Interviewer: The target is the archaeal addiction module toxin RelE: MSWSVELTERAFRDLGSLDPVVGRRVVAKLEEAAGNPSRFFARLVGSDEFRMRVGDYRVLAILAHEMKVIVVARIEHRSRVYARR

The starting antibody Fv, numbered sequentially along each chain, is: VH: QVHLVQSGSELKKPGASVKVSCKASGYTFTDHSIKWVRQAPGQGLEWMGWINTDTGKPAYAQGFTGRFVFSLDTSVDTAFLEISSLKTEDTGIYYCATDDTSSSDEYLLPVLGLQVWGRGTLVTVSS VL: QSVLTQPPSASGTPGQSVNISCSGSSSNIDRSPVYWYQQLPGTAPKLLIYRNNVRPSGVPDRFSGSKSDTSASLAISGLRSEDEADYYCATLDLKRGAILFGGGTKLTVL

A model of the two together, with the target as the first chain:
């Protein structure tokens, strides 16, 4: 069964602030990932968070396996590492 | 002990303005956004948007990007909804709500998980 | 179009069971978890079910949720007169970036 995609407040705001073309690509990639999240999301070292790349952006999420929910925490540009957020 | 206390009902004429307050208590106000939901008489629930209580940045649903303004006074843990140029179709009950204030993982709380609600403020717009 | 459709009314007798449906589409219910809200007459809504089938603290286990494909269902067993209320489903339409409420179902307990 396909996973559900849930947005946090931060992720919902991030998605709405993207250029529309980028936003549609992020949504399409999330829908594809919902079929098999482990093929698209990689766990971040030392964290319970997972990352999926979409062009110059990354989607950060928690994979709630028992409920089969991708909990999208934020959508960030792949900039150089900064102490921000 | 967690409460959202809303201001009392308002009777206004078309063209006037109204400001509804929503005072929070029992939790850290800036940790949880305030969401606004409208219910017209005899109608269902309608999502209006929310305001980030840490940054003060509002987000409005489609249809609420004009005459509706969300604001805060964090010195008294209060959120506000202001409606300008009131129309008769603005008549309804306006609710404020927030998420699970007991969660330590607030950054993972879903936008639709509204566990705490105010009692609502009836705004009647009538000529 | 991404409108959540609920029957406008439902009824049951005390002690029996009722199901309230919520029909959506592949862009909303199929993709995103369903939430249910109960609104007793003259009161604010109350979160009844989140993430398809999870009950918040204080919600009795006679309330349950389920989801299959583009439909969701709220089941209420052991009906009581105090269950007489309006019930709303809600979900995210991921493609539109929109939060949707169903039109609501008025439950009468006869």
């Amino acid at each position: 069964m396909s996973w559900s995609v849930e947005l946090t407040e931060r992720a919902f705001r991030d998605l709405g602030s993207l250029d529309p073309v980028v936003g549609r690509r992020v949504v399409a990639k999330l829908e594809e990932a919902a079929g098999n999240p482990s093929r698209f999301f990689a766990r971040l070292v030392g964290s319970d968070e997972f990352r999926m790349r979409v062009g110059d952006y990354r989607v950060l999420a928690i994979l709630a396996h028992e409920m089969k929910v991708i909990v999208v925490a934020r959508i960030e540009h792949r900039s150089r590492v900064y102490a921000r957020r | 002990q967690v409460h959202l206390v809303q201001s009392g009902s308002e009777l206004k004429k078309p063209g006037a303005s109204v400001k509804v307050s929503c005072k929070a208590s029992g939790y850290t106000f800036t940790d949880h956004s305030i969401k606004w939901v409208r219910q017209a008489p005899g109608q269902g629930l309608e999502w209006m948007g929310w305001i980030n209580t840490d940054t003060g940045k509002p987000a409005y649903a489609q249809g609420f990007t004009g005459r509706f303004v969300f604001s805060l006074d964090t010195s008294v843990d209060t959120a506000f909804l202001e409606i300008s140029s009131l129309k008769t179709e603005d008549t309804g009950i306006y609710y404020c709500a927030t998420d699970d204030t007991s969660s330590s993982d607030e950054y993972l709380l879903p936008v639709l998980g509204l566990q705490v609600w105010g009692r609502g403020t009836l705004v009647t717009v009538s000529s | 179009q991404s409108v959540l459709t609920q029957p406008p009314s439902a009824s049951g007798t005390p002690g029996q069971s009722v199901n309230i449906s919520c029909s959506g589409s592949s862009s909303n219910i199929d993709r995103s978890p369903v939430y249910w809200y109960q609104q007793l007459p003259g009161t604010a809504p109350k979160l009844l079910i989140y993430r398809n089938n999870v009950r918040p603290s204080g919600v009795p286990d006679r309330f349950s949720g389920s989801k299959s494909d583009t439909s969701a269902s709220l089941a209420i067993s052991g009906l009581r007169s105090e269950d007489e209320a309006d019930y709303y489903c809600a979900t995210l339409d991921l493609k539109r970036g929109a939060i949707l409420f169903g039109g609501g179902t008025k439950l009468t307990v006869l």

Designer: All structures and binding effects here are computed predictions, with no experiment behind them.

Interviewer: The first design combines VH P110K with VL L92Y/K95Y. VH Pro110 rests on target Glu6, VL Leu92 on target Leu7 and Phe12, and VL Lys95 on target Glu31. What happens?

Designer: It is predicted to impair binding severely, so we keep the starting design. No reliable binding arrangement emerges. The larger side chains may crowd the interface, but no single edit can be blamed.

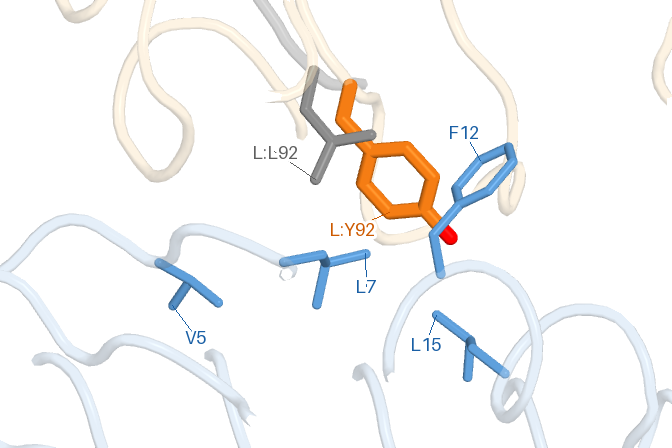
VL L92Y is shown with the old side chain gray, the new one orange, and target Val5, Leu7, Phe12 and Leu15 blue. In every panel, a dashed line is a polar contact in that particular model; the description keeps to bonds found in a majority of the models.

Interviewer: What about VL G97N, where the glycine only grazes target Phe12?

Designer: That is expected to enhance affinity, and it becomes the current lead. The asparagine hydrogen-bonds to the backbone of target Phe12 and lies against Phe12 and Leu15. These gains probably outweigh the loss of VL Lys95's packing on target Glu31.

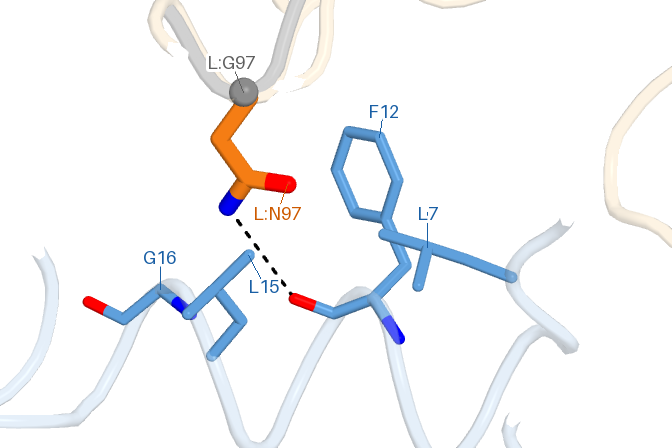
VL G97N is shown with target Leu7, Phe12, Leu15 and Gly16.

Interviewer: Next is VH L109I/V111D. The leucine brushes target Thr8 and Glu9, while the valine pairs backbones with target Leu7 and contacts Glu9 and Phe12.

Designer: The pair is predicted to be strongly deleterious and is dropped. Neither new residue holds a steady contact, and the bonds around target Glu9 rearrange. Aspartate plausibly fits poorly between an acidic side chain and an aromatic ring, though its effect isn't isolated.

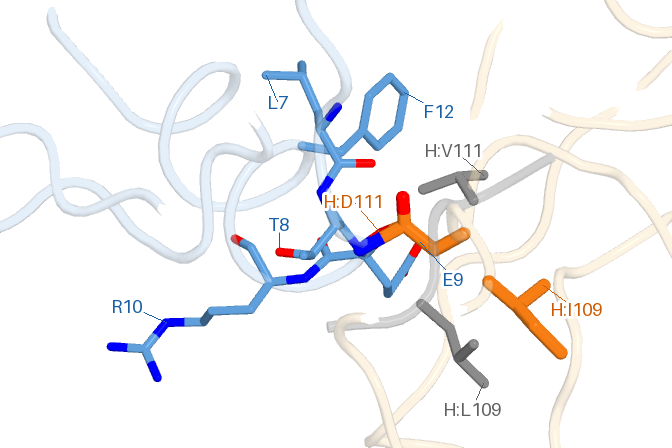
VH L109I/V111D is shown with target Leu7, Thr8, Glu9, Arg10 and Phe12.

Interviewer: And VH S33R/N52S/V111F? It replaces that same valine, plus a serine and an asparagine that both hydrogen-bond to target Glu9.

Designer: This is expected to reduce affinity greatly, so the current lead stands. The antibody sits differently: VH Arg33 reaches target Ser4 and Lys68, VH Phe111 meets target Ser4, Glu6 and Val69, and VH Ser52 has no stable partner. The original arrangement may lack room for the added bulk.

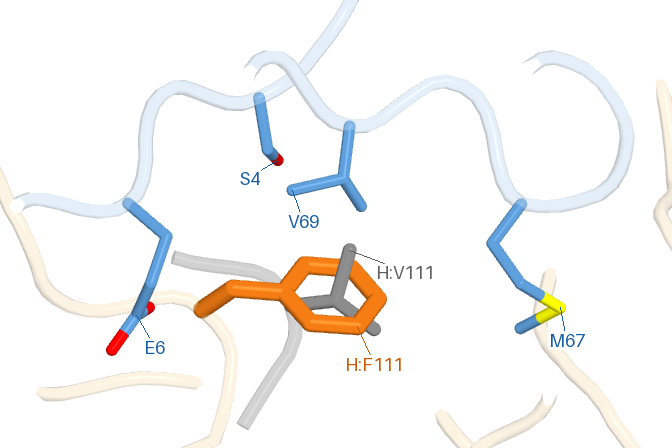
VH V111F is shown with the old binder laid onto the new pose, beside target Ser4, Glu6, Met67 and Val69.

Interviewer: How about VH Y107E with VL P33I/K95R? The tyrosine skims target Thr8 and Glu49, the proline sits on target Ser4 and Glu6, and the lysine now only brushes target Val27 and Glu31.

Designer: Together they are predicted to improve binding, and all three carry forward. VL Arg95 forms a salt bridge with target Glu31, VL Ile33 packs against target Ser4 and Val69, and VH Glu107 makes no lasting contact. Hydrogen bonds also shift around target Glu9 and Arg13. The charge pair and nonpolar packing are both plausible contributors.

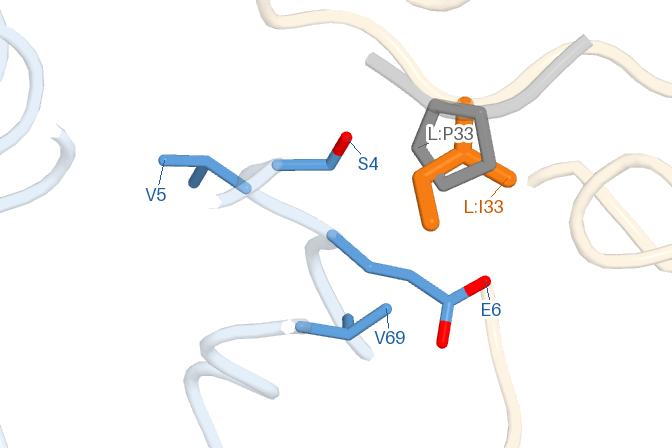
VL P33I is shown with target Ser4, Val5, Glu6 and Val69.

Interviewer: In VH D99K/L108Y/P110V, the aspartate lies near the like charge of target Glu9, the leucine contacts target Ile62 and Val71, and the proline meets target Glu6. How does it fare?

Designer: It is predicted to be harmful and isn't kept. VH Lys99 touches target Glu9 without a salt bridge, VH Val110 contacts target Glu6 and Leu7, and VH Tyr108 finds no steady partner. Losing the leucine's nonpolar contacts, along with VH Val111's packing on target Leu7, may outweigh any relief of repulsion.

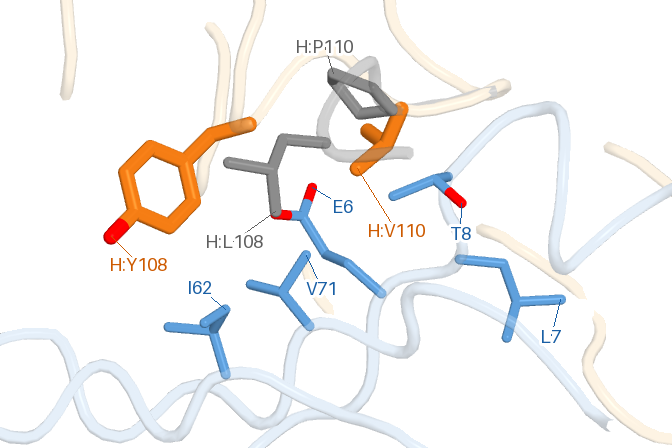
VH L108Y/P110V is shown with target Glu6, Leu7, Thr8, Ile62 and Val71.

Interviewer: Then comes VH N52W/L109Q. The asparagine now hardly reaches target Arg13 and Ser17, and the leucine pairs backbones with target Glu9.

Designer: This design is predicted to be beneficial and takes over as the current lead. The tryptophan lies against target Arg13, and the glutamine keeps the backbone bond. Some VH hydrogen bonds disappear, while VL Ile33 gains one to target Val5, and VL Asn52 and Lys67 bond to target Ser4. The benefit may partly reflect better seating of VL along that strand.

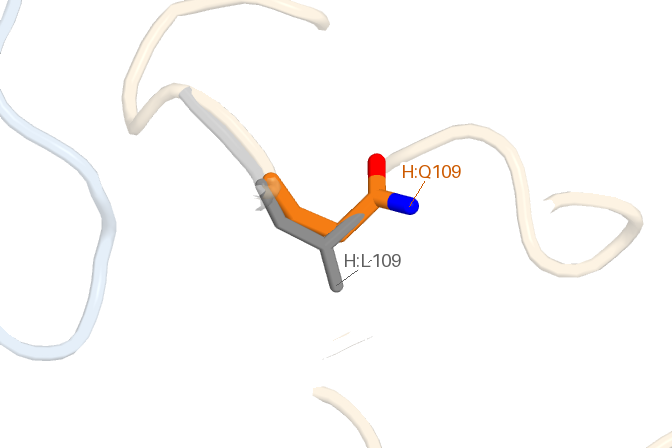
VH L109Q is shown with no target residue close enough to draw.

Interviewer: What does VL R95T do on its own? The arginine packs against target Glu31 and forms a salt bridge with it.

Designer: It is expected to reduce affinity sharply, so the arginine stays. Threonine only grazes target Val27 and Glu31, and a new salt bridge from VH Glu107 to target Arg10 doesn't compensate. A short, neutral side chain apparently lacks the reach and charge this site favors.

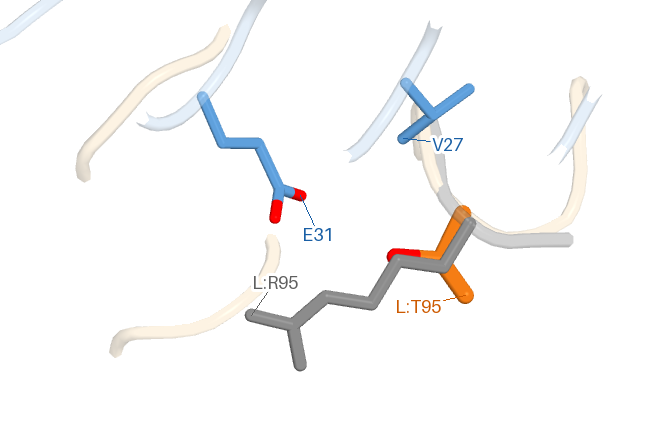
VL R95T is shown with target Val27 and Glu31.

Interviewer: Consider VH L108D with VL R31A. The leucine now rests on target Thr8 and Ala73. The arginine hydrogen-bonds to target Ser2 and the backbones of Val5 and Glu31, and also lies against Glu31.

Designer: The combination is predicted to impair binding and is set aside. The aspartate merely brushes target Thr8, and the alanine retains only the backbone bond to target Val5. Both give up side-chain contacts, so either could be responsible.

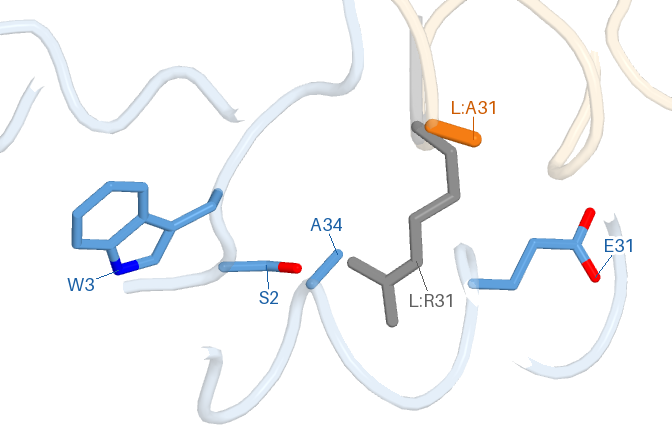
VL R31A is shown with target Ser2, Trp3, Glu31 and Ala34.

Interviewer: And VL S26T, whose serine has only a glancing contact with target Glu31?

Designer: That is predicted to be neutral, and the current lead is unchanged. Threonine makes no steady contact, so its extra methyl probably matters little at the edge of the interface.

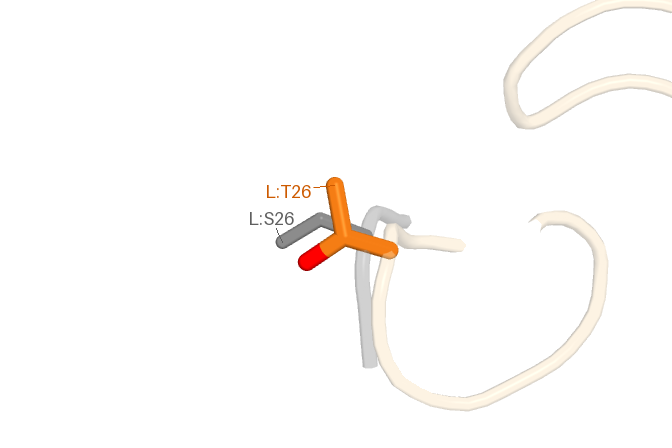
VL S26T is shown with no target residue near enough to draw.

Interviewer: What about VH S33K/W50F with VL R51Y? The serine hydrogen-bonds to target Glu9, and the tryptophan covers target Glu9 and Phe12. The arginine contacts target Glu6 and Met67, with a salt bridge to Glu6.

Designer: These edits are predicted to be deleterious, and none is kept. Both new rings preserve the old packing partners, and VH Lys33 gains a salt bridge to target Glu9. However, the bridge to target Glu6 goes, as does VL Ile33's backbone bond to target Val5. Those losses may exceed the gain.

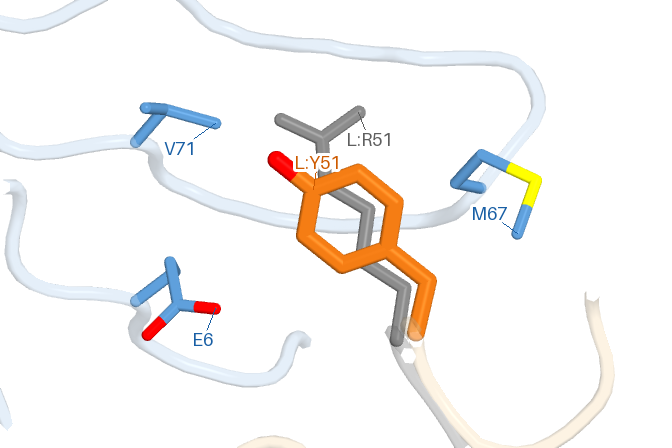
VL R51Y is shown with target Glu6, Met67 and Val71.

Interviewer: Next is VL S32F/V54Q. The serine lightly touches target Ser4 and Val5, and the valine just reaches target Met67.

Designer: The pair is predicted to be helpful and joins the current lead. The phenylalanine packs against target Val5 and Glu31, and the glutamine against target Met67. VL Leu94 shifts from target Val5 to Phe12, Leu15 and Val27, while VL Arg95 and Asn97 lose some packing. The larger side chains likely fill space that was loosely occupied.

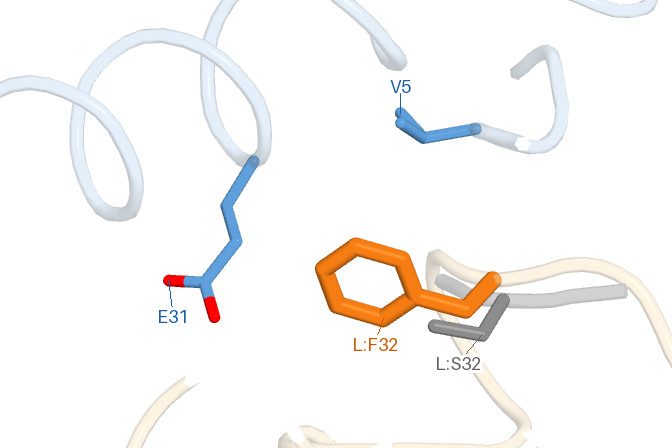
VL S32F is shown with target Val5 and Glu31.

Interviewer: How does VL F32L/I99T compare? It replaces that ring on target Val5 and Glu31, and an isoleucine on target Phe12.

Designer: It is predicted to be very harmful, so both residues stay as they were. The leucine only skims target Ser4 and Val5, and the threonine has no stable contact. Smaller side chains probably leave both patches poorly covered.

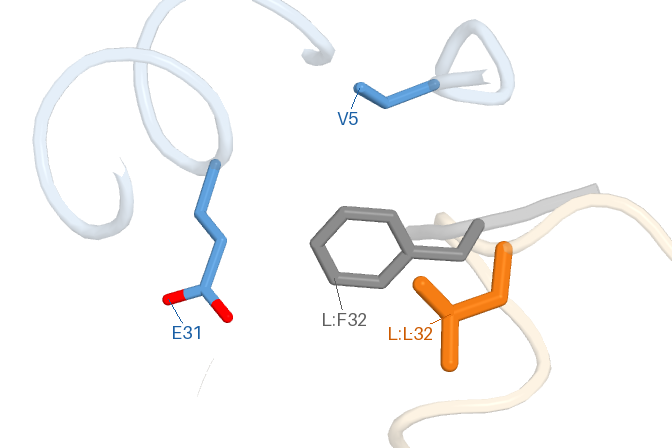
VL F32L is shown with target Val5 and Glu31.

Interviewer: Suppose VH W52N comes with VL R31A/F32L. The tryptophan lies on target Arg13, and both VL residues engage target Val5 and Glu31.

Designer: That is expected to reduce affinity, and the current lead holds. The asparagine still contacts target Arg13, but the alanine scarcely reaches target Trp3 and Ser4, and the leucine offers just a backbone hydrogen bond to Ser4. VL Ile33 also loses its bond to target Val5, suggesting a looser hold on that strand.

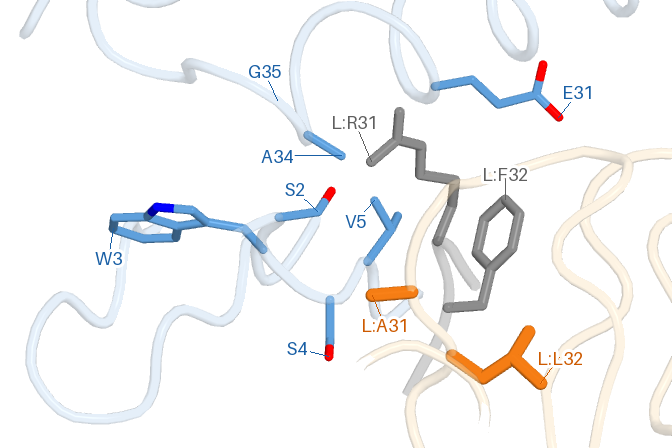
VL R31A/F32L is shown with target Ser2, Trp3, Ser4, Val5, Glu31, Ala34 and Gly35.

Interviewer: And VL R31Q/Y35W/I99L? The arginine engages target Val5 and Glu31, the tyrosine hydrogen-bonds to target Glu6, and the isoleucine sits against target Phe12.

Designer: The set is predicted to impair binding greatly and is discarded. The glutamine keeps the bond to target Val5 and the packing on Glu31, but not the bond to Glu31's backbone. Neither the tryptophan nor the leucine holds a contact, and VL Phe32 slips off target Glu31. Exact shape and the tyrosine's hydroxyl may matter, though the effects can't be separated.

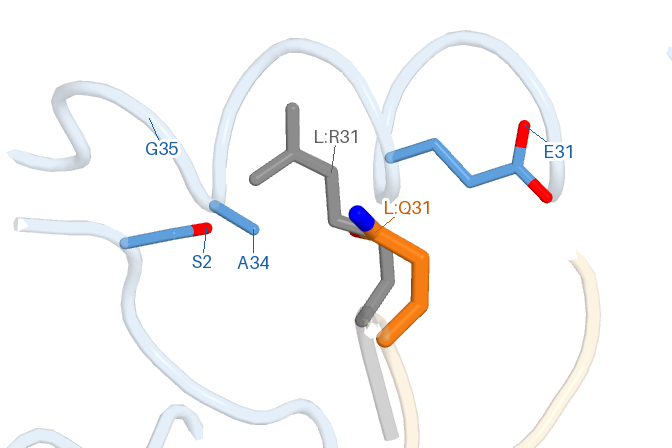
VL R31Q is shown with target Ser2, Glu31, Ala34 and Gly35.

Interviewer: Which design comes out best overall?

Designer: The one carrying VH N52W/Y107E/L109Q and VL S32F/P33I/V54Q/K95R/G97N. Together these edits are expected to enhance affinity greatly over the start, and the interface is modeled with confidence. Its sequence is: VH: QVHLVQSGSELKKPGASVKVSCKASGYTFTDHSIKWVRQAPGQGLEWMGWIWTDTGKPAYAQGFTGRFVFSLDTSVDTAFLEISSLKTEDTGIYYCATDDTSSSDEELQPVLGLQVWGRGTLVTVSS VL: QSVLTQPPSASGTPGQSVNISCSGSSSNIDRFIVYWYQQLPGTAPKLLIYRNNQRPSGVPDRFSGSKSDTSASLAISGLRSEDEADYYCATLDLRRNAILFGGGTKLTVL

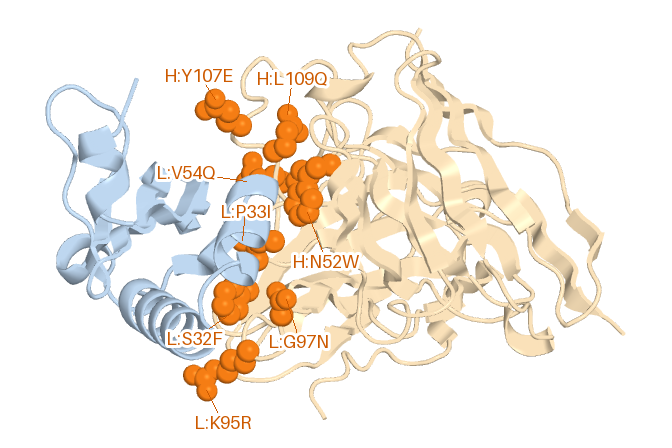
The whole final complex is shown with the target pale blue, the binder pale orange, and side chains that differ from the start as orange spheres.

Interviewer: So what does this target want from a binder?

Designer: The predictions favor backbone pairing, from VL Arg31 and Ile33 to target Val5, and from VH Val111 and Gln109 to target Leu7 and Glu9, respectively. They favor nonpolar cover for target Phe12, supplied by VH Trp50 and Val111 and VL Leu92, Leu94 and Ile99. An aromatic ring at VL position 32 and leucine at VH position 108 extend the packing.

The target's acidic residues appear to prefer positive or hydrogen-bonding partners: VL Arg95 for Glu31, VL Arg51 and Tyr35 for Glu6, and VH Lys35 and Ser33 for Glu9. The clearest support is for VL Arg95 and Asn97, since single edits isolate those positions.

More tentatively, the grouped edits argue against acidic or bulky replacements at VH positions 108 and 111, shrinking VL Arg31 or Phe32, reshaping VL Ile99, and adding positive charge near target Glu9 while giving up established contacts elsewhere.